The starting design is an antibody Fv docked against ClpS, a bacterial adaptor of the Clp protease, on a largely helical surface.

Target sequence: MSTDVPFLPFEQGDPSHDEVVEIALPTRVVLYNDDWHTFDEVIEQIIRATSCSYDHAEACTYEVHHHGKSIVFEGDMGDCLRVSSVLEEISLHTQLEC

Starting design: VH: QVQLVQSGPEVKKPGASVKVSCKASGYNILDYEISWVRQAPGQGLEWLGWIDAKEDMTNYAQKFQGRVTMTTDTSTSTASMELRSLRSDDTAVYYCARGIKAEVEPGTYIPSVGFDPWGQGTLVTVSS VL: DIQMTQSPVSLSASVGDRVTITCRASQSVQRFLNWYQQKPGRAPKLLIYYTSRLQTGGPSRFSGRGSETEFSLTISSLQPEDFATYYCQQDFDSPWTFGQGTKLEIK

Modelled complex:
């Protein structure tokens, strides 16, 4: 995926990095369905990973169940890696997308 | 207002096929699944499958796998269901119905919302 | 396939009565349970989704509750326009399945 946007967010950490500011497409954590986690196990792990509401985790879990995958989190790369890591602690399958 | 308007009644012989169309208005059919449900005379409701035009996916009830094909034409906002190898027990009113939203974004929450709205129904009669 | 069993199959009640219809699933459907009203000659109409959420524009006298395998629809004060057949439906596991229906007749 790559849709040009006027600007992509930079991670700001170096004052000398100043020439062009592009708005980065947010990174997304995609969760995939499997046949061995219960509905409730997935909900609980999404909450643990993302700190979202129960209703949001349930909606994502239903979408994974119904469509085979769901975008469960969107943010910067560091946060997405952390979320993916927590989800994968119970062997859920994730990918990061831009 | 959101509406689903279906094609008119059909009379078919056993072994034939039927194609029922369902034209959506008031919303973009890429945004929601469309399900097909039938009701034999005096009987209850039976789900045949759903189609998701955005993801180009279908899910058919196993009972109809191999006999049903669901398609969409986004340029005309129309969903269609074709049932092949018709038998007399396929006589029923066939409904299209709008189902779950096809995709949600993080931070946006849209739970399952059931079927709403339904088309007016299309009577398909299969008789010799 | 998840079988949905409604009870009673039919019932008669008077205007103003409190009526409860039950729906049992053969295995858990979590809270993914919907209720429809169907009047003769018409398409079903969504009343309740996700166990207890009243569809926009639906009368507040309708309520739903339950979870897992046992659900109910309650009409708190029956009105003449509530004469219809009511169906529960699960949308948790494919194939989506409906209960056999409950025909409500008003005396």
């Amino acid at each position: 995926m790559s849709t040009d946007v006027p600007f992509l967010p930079f991670e700001q950490g170096d004052p000398s990095h100043d020439e062009v500011v592009e708005i980065a497409l947010p990174t997304r954590v995609v969760l995939y369905n499997d046949d061995w986690h219960t509905f409730d196990e997935v909900i609980e792990q999404i909450i643990r990973a993302t700190s979202c509401s129960y209703d949001h985790a349930e909606a994502c879990t239903y979408e994974v169940h119904h469509h085979g995958k769901s975008i469960v989190f969107e943010g910067d790369m560091g946060d997405c890696l952390r979320v993916s890591s927590v989800l994968e602690e119970i062997s859920l399958h994730t990918q990061l997308e831009c | 207002q959101v509406q689903l308007v279906q094609s008119g009644p059909e009379v078919k012989k056993p072994g034939a096929s039927v194609k029922v169309s369902c034209k959506a208005s008031g919303y973009n059919i890429l945004d929601y699944e469309i399900s097909w449900v039938r009701q034999a005379p005096g009987q209850g409701l039976e789900w045949l499958g759903w189609i998701d035009a955005k993801e180009d996916m279908t899910n058919y009830a196993q009972k109809f796998q191999g006999r049903v094909t669901m398609t969409t034409d986004t340029s005309t906002s129309t969903a269609s269901m074709e049932l092949r190898s018709l038998r007399s027990d396929d006589t029923a009113v066939y409904y299209c119905a709008r189902g779950i939203k096809a995709e949600v974004e993080p931070g946006t929450y849209i739970p399952s919302v059931g079927f709403d709205p339904w088309g007016q129904g299309t009577l398909v009669t299969v008789s010799s | 396939d998840i079988q949905m069993t409604q009870s009673p199959v039919s019932l008669s009640a008077s205007v103003g009565d409190r009526v409860t219809i039950t729906c049992r699933a053969s295995q858990s459907v979590q809270r993914f349970l919907n209720w429809y009203q169907q009047k003769p000659g018409r398409a079903p109409k969504l009343l309740i989704y996700y166990t207890s959420r009243l569809q926009t524009g639906g009368p507040s006298r309708f309520s739903g509750r339950g979870s897992e395998t046992e659900f109910s629809l309650t009409i708190s004060s029956l009105q003449p326009e509530d004469f219809a057949t009511y169906y529960c439906q699960q949308d948790f596991d494919s194939p989506w399945t409906f209960g056999q229906g409950t025909k409500l007749e008003i005396k």

All structures here are modeled, so read every effect on binding as a prediction, not a measurement. Numbering runs sequentially along each chain. Binder residues carry HC (heavy chain) or LC (light chain), and unmarked residues belong to the target.

HC E33, HC W50, HC D52 and LC W96 gather around H66 and H67. CDR-H3 touches H56, A59, Y62, H66, I71 and E74, while the light chain covers F39, E58, Y62 and H65. Each step alters the incumbent, the best design so far.

## Step 1

Problem: What is HC P106S likely to do to binding?

Solution: Likely nothing, so the incumbent stays. This CDR-H3 proline packs against I71 and E74, whereas serine finds no lasting partner. New packing by HC V104 on E63 and HC P111 on Y62 may compensate.

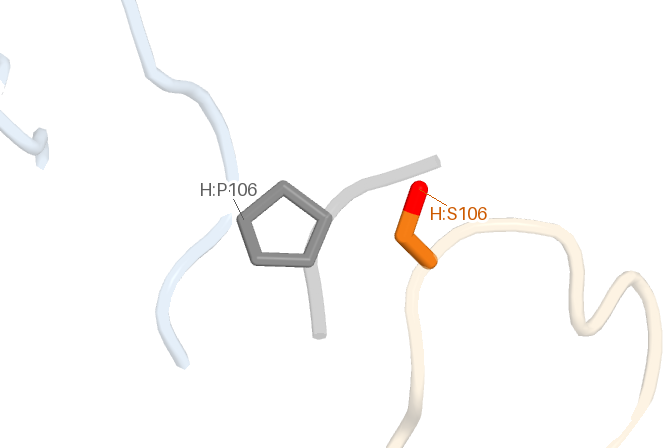
HC P106S, with the old binder laid onto the new pose and no target residue near enough to draw; close-ups show old side chains gray, new ones orange and target residues blue. In every panel, a dashed line is a polar contact in that particular model; only those that persist from model to model count as bonds in the text.

## Step 2

Problem: Would ordering HC W50H give me a better binder?

Solution: No, a worse one is predicted. The CDR-H2 tryptophan rests against H66, which the smaller histidine only grazes, and HC D52 loses its hydrogen bond to H67. The broad ring probably supports both contacts.

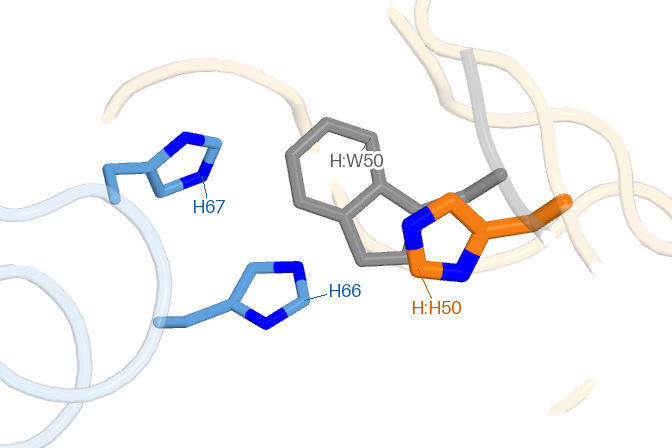
HC W50H with target H66 and H67.

## Step 3

Problem: Is binding better after LC F92Y and LC W96E, or not?

Solution: Not better; it is predicted to be worse. In CDR-L3, tyrosine keeps the F39 contact and backbone hydrogen bond to H65 but stops packing against H65. Glutamate hardly reaches H66, which tryptophan covered. Either loss could be responsible.

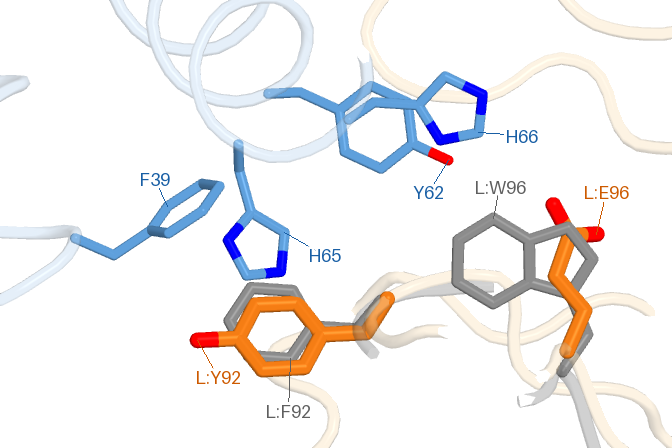
LC F92Y and LC W96E with target F39, Y62, H65 and H66.

## Step 4

Problem: Is the variant with HC E33H, LC F32R and LC D91M going to bind worse?

Solution: Yes, far worse in the prediction. The original residues hydrogen-bond to H66 and H67 (HC E33), pack against F39, E58 and Y62 (LC F32), and make a backbone hydrogen bond to Y62 (LC D91). The variant cannot be placed reliably, so its contacts offer no explanation.

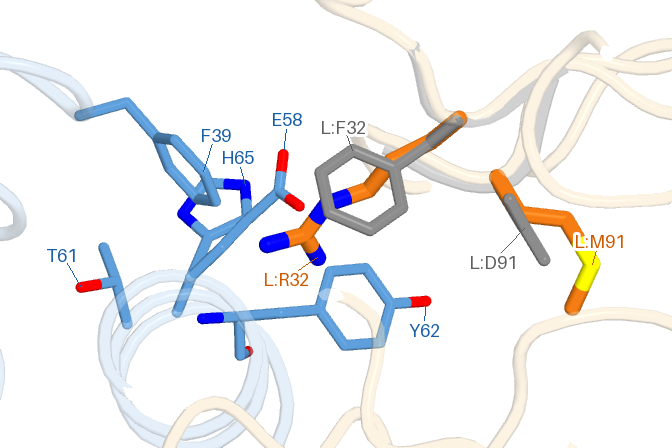
LC F32R and LC D91M, laid onto the earlier design's pose, with target F39, E58, T61, Y62 and H65.

## Step 5

Problem: If we make HC V104L, LC D91T and LC W96D, do we lose affinity?

Solution: No, we are predicted to gain it, and this variant becomes the incumbent. Leucine reaches D55, where valine had no stable contact. Threonine keeps the backbone hydrogen bond to Y62, while aspartate gives up H66. The pose shifts: HC I100 leaves Y62 and H66, and HC E105 hydrogen-bonds to S53, though close to the like-charged D55. No single change can be credited.

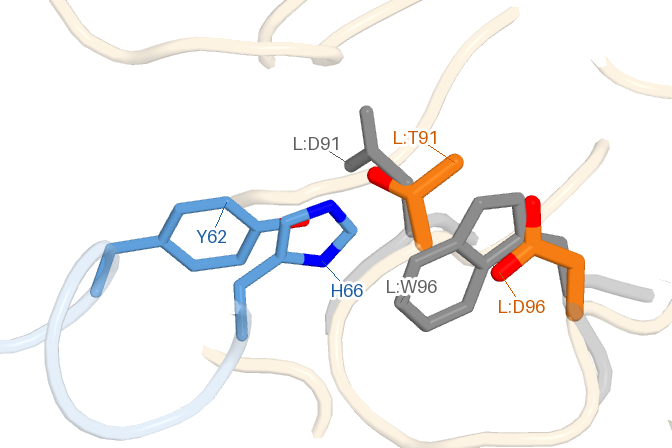
LC D91T and LC W96D with target Y62 and H66.

## Step 6

Problem: What is HC T108H likely to do to binding?

Solution: Likely diminish it sharply. This CDR-H3 threonine only brushes D55, H56 and A59, while histidine packs against H56. The contacts do not explain so large a drop.

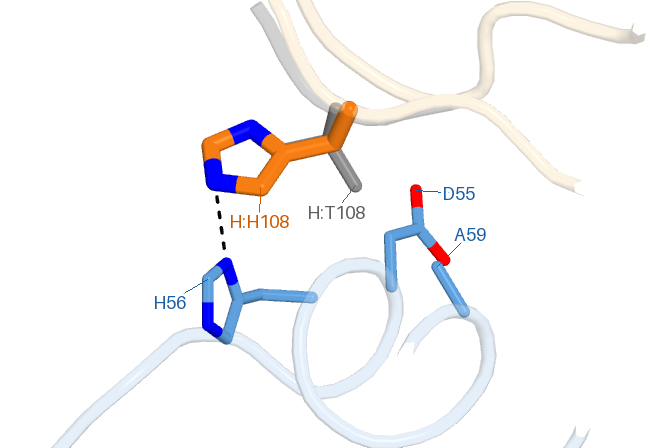
HC T108H with target D55, H56 and A59.

## Step 7

Problem: Would ordering HC T108Y with HC P111Y give me a better binder?

Solution: No, the model expects a worse one. HC Y108 packs against H56, and HC Y111, like the proline, only skims Y62. Neighbors gain contacts with Y62, but HC E105 stops packing against D55. A ring at HC 108 may sit poorly, though the second change clouds that inference.

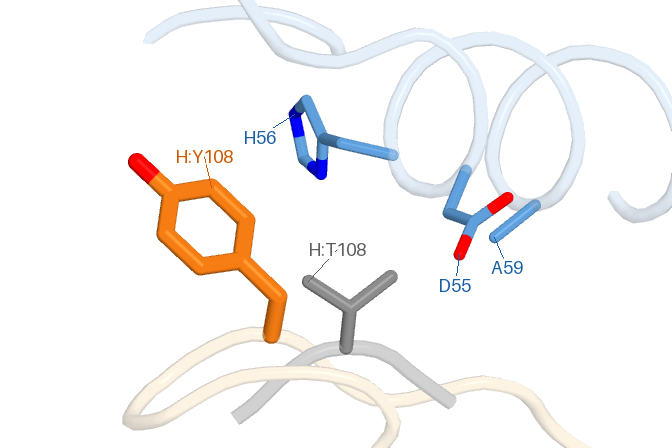
HC T108Y with target D55, H56 and A59.

## Step 8

Problem: Is binding better after LC D96W, or not?

Solution: Better, yes, as predicted, and the change is kept. Aspartate has no lasting contact, whereas the restored tryptophan packs against H66, probably because its flat face suits a histidine ring. Step 5 therefore seems to have gained despite LC W96D.

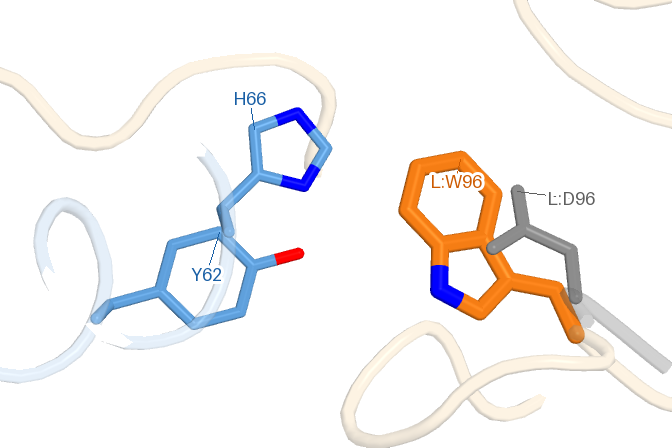
LC D96W with target Y62 and H66.

## Step 9

Problem: Is the variant with LC Q30R and LC F32Y going to bind worse?

Solution: No, better by the model's estimate, and both CDR-L1 changes carry forward. Arginine keeps glutamine's packing on F39, adding salt bridges to D40 and E58 and a hydrogen bond to Y54. Tyrosine stays against Y62 and trades packing on F39 and E58 for a hydrogen bond to E58, which LC Y50 loses. Both offer donors to an acidic patch, so either could help.

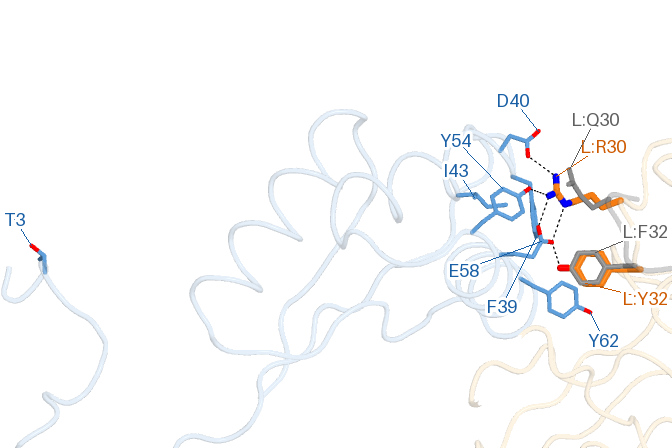
LC Q30R and LC F32Y with target F39, D40, Y54, E58 and Y62.

## Step 10

Problem: If we make LC Y32L, do we lose affinity?

Solution: Yes, predicted affinity falls. Leucine still packs against Y62 but cannot hydrogen-bond to E58, suggesting that tyrosine supplies more than hydrophobic bulk.

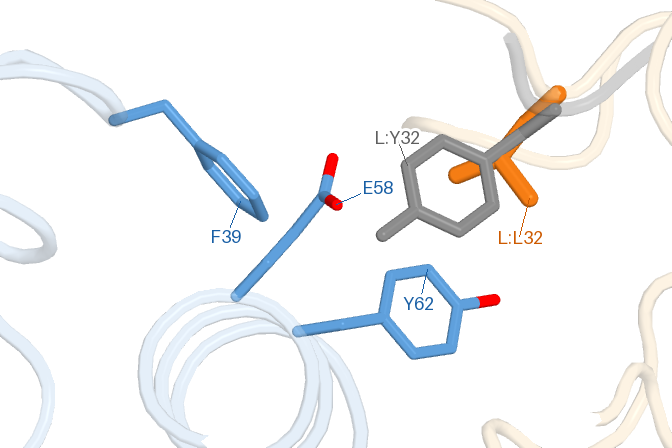
LC Y32L with target F39, E58 and Y62.

## Step 11

Problem: What is HC S112R likely to do to binding?

Solution: Likely diminish it greatly. The CDR-H3 serine lies lightly against Y62 and H66. Arginine forms a salt bridge with E63, but HC E33 loses its hold on both H66 and H67. The long side chain apparently displaces more valuable contacts than it adds.

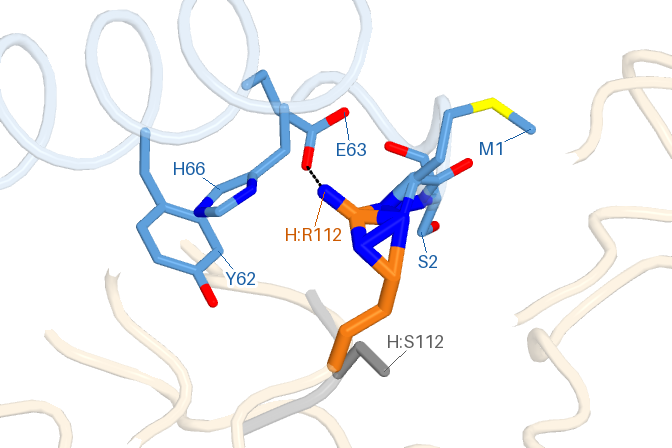
HC S112R, with the old binder laid onto the new pose, near target Y62, E63 and H66.

## Step 12

Problem: Would ordering LC R30H give me a better binder?

Solution: No, an equivalent one is predicted, and arginine stays. Histidine keeps F39 but drops the links to D40, E58 and Y54. Meanwhile LC Y32 picks up F39 and LC Y50 regains E58. The salt bridges seem replaceable, which hints that LC F32Y mattered in step 9.

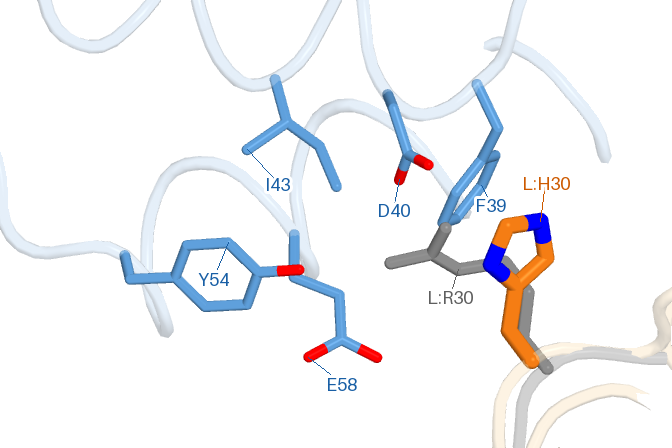
LC R30H with target F39, D40, Y54 and E58.

## Step 13

Problem: Is binding better after HC W50Y and HC L104S, or not?

Solution: Not better; the prediction is far worse. Tyrosine keeps H66 and hydrogen-bonds to its backbone, but loses tryptophan's packing on H67. Serine keeps D55 but loses leucine's packing on E58. Both cover less of the target, a plausible shared cause.

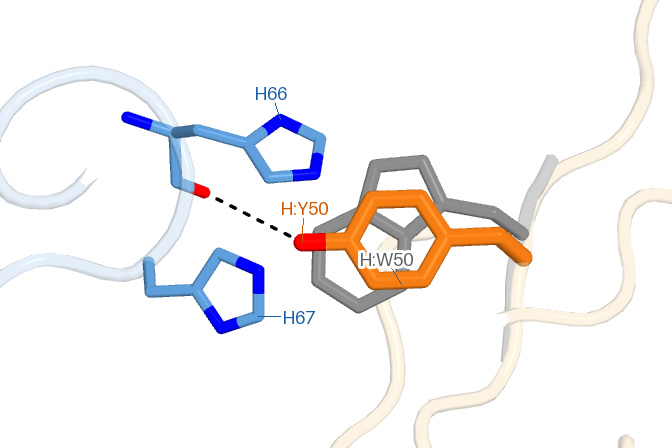
HC W50Y with target H66 and H67.

## Step 14

Problem: Is the variant with HC M57E and LC D93Y going to bind worse?

Solution: Yes, worse in the model. In CDR-H2, glutamate replaces methionine's packing on H67 with a hydrogen bond. In CDR-L3, tyrosine makes the opposite trade at H65. LC R30 also loses its salt bridge to E58, and these effects cannot be separated.

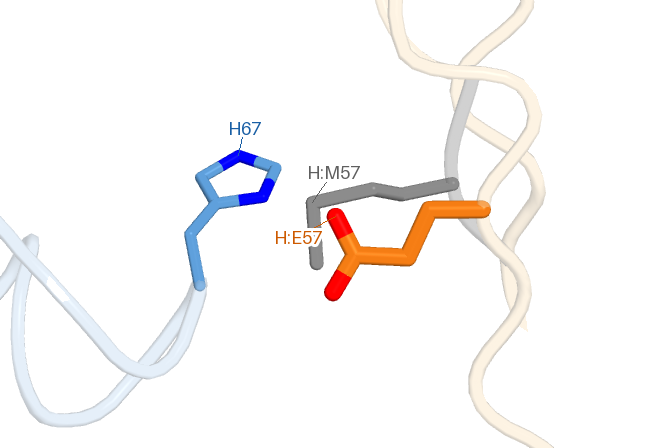
HC M57E with target H67.

## Step 15

Problem: If we make LC Y32R, do we lose affinity?

Solution: Yes, affinity is expected to fall. Arginine packs against Y62 but, despite its charge, loses the hydrogen bond to E58 without forming a salt bridge. HC E33 also lets go of H67. As with leucine, tyrosine's precisely placed hydroxyl may be what is missing.

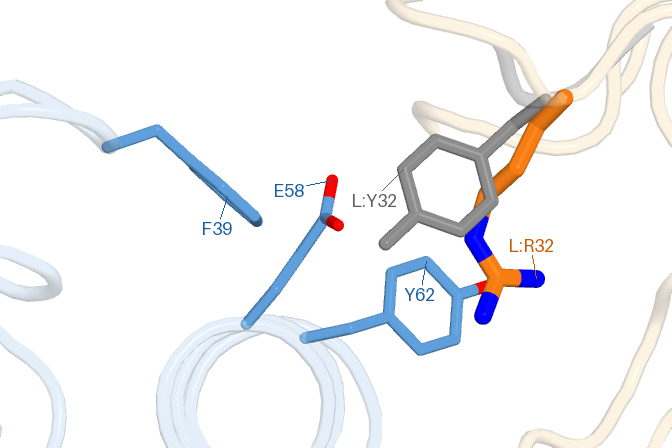
LC Y32R with target F39, E58 and Y62.

## Step 16

Problem: What are HC E105L and HC I110L likely to do to binding?

Solution: Likely diminish it. HC L105 removes the like charge beside D55 but sacrifices the hydrogen bond to S53. HC L110 keeps A59 and Y62 but, branched differently from isoleucine, misses E58. These losses may outweigh the relief from repulsion.

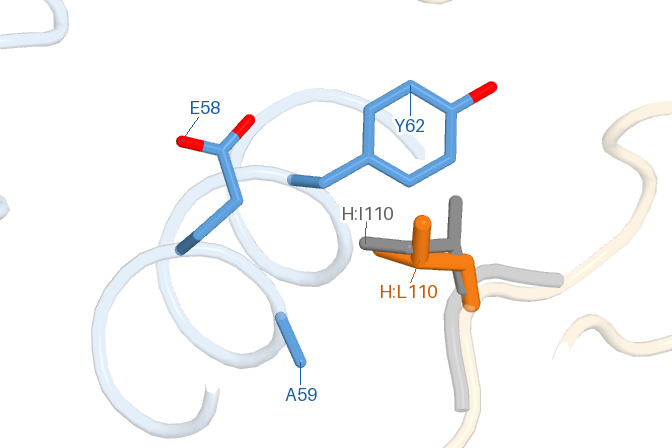
HC I110L with target E58, A59 and Y62.

## Step 17

Problem: Would ordering HC I110L, LC F92S and LC D93R give me a better binder?

Solution: No, a worse binder is predicted. Leucine again misses E58. Serine gives up phenylalanine's F39 packing and backbone hydrogen bond to H65, and arginine loses aspartate's hydrogen bond to H65. Loosening CDR-L3 probably costs, though no change is tested alone.

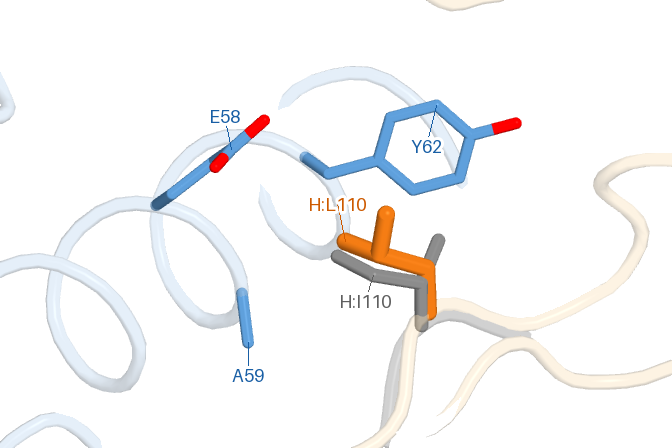
HC I110L with target E58, A59 and Y62.

## What the target wants

The best design comes from step 9 and carries HC V104L, LC Q30R, LC F32Y and LC D91T. It is predicted to bind far better than the start, with a confidently modeled interface.

Final design: VH: QVQLVQSGPEVKKPGASVKVSCKASGYNILDYEISWVRQAPGQGLEWLGWIDAKEDMTNYAQKFQGRVTMTTDTSTSTASMELRSLRSDDTAVYYCARGIKAELEPGTYIPSVGFDPWGQGTLVTVSS VL: DIQMTQSPVSLSASVGDRVTITCRASQSVRRYLNWYQQKPGRAPKLLIYYTSRLQTGGPSRFSGRGSETEFSLTISSLQPEDFATYYCQQTFDSPWTFGQGTKLEIK

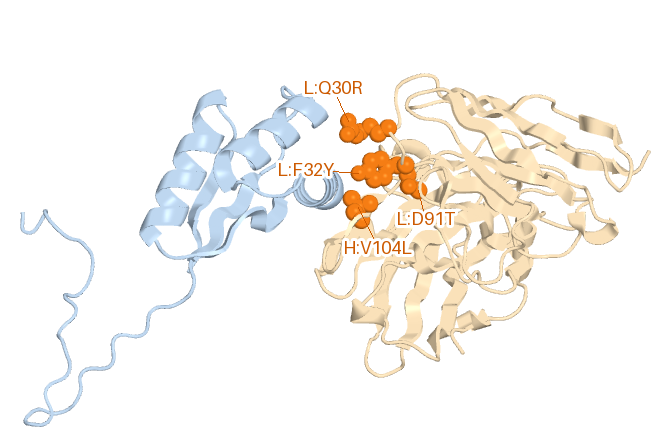
The final complex, with the target pale blue, the binder pale orange and side chains that differ from the start as orange spheres.

Around H66 and H67, the predictions favor tryptophans at HC 50 and LC 96, alongside hydrogen bonds from HC E33 and HC D52. At E58 and Y62 they favor LC Y32, which combines a ring with a hydroxyl. Beside F39, LC 30 accepts arginine or histidine.

Support is weaker for positions changed only in groups: aliphatic HC L104 and HC I110 along the helix from D55 to Y62, HC M57 against H67, polar HC E105 at S53, and LC T91, LC F92 and LC D93 holding Y62, F39 and H65.

The predictions disfavor shrinking the aromatics at HC 50, LC 32 and LC 96, placing a ring at HC 108, or putting arginine at HC 112 or LC 32. A new salt bridge appears to be a poor trade if it disturbs the contacts with H66 and H67.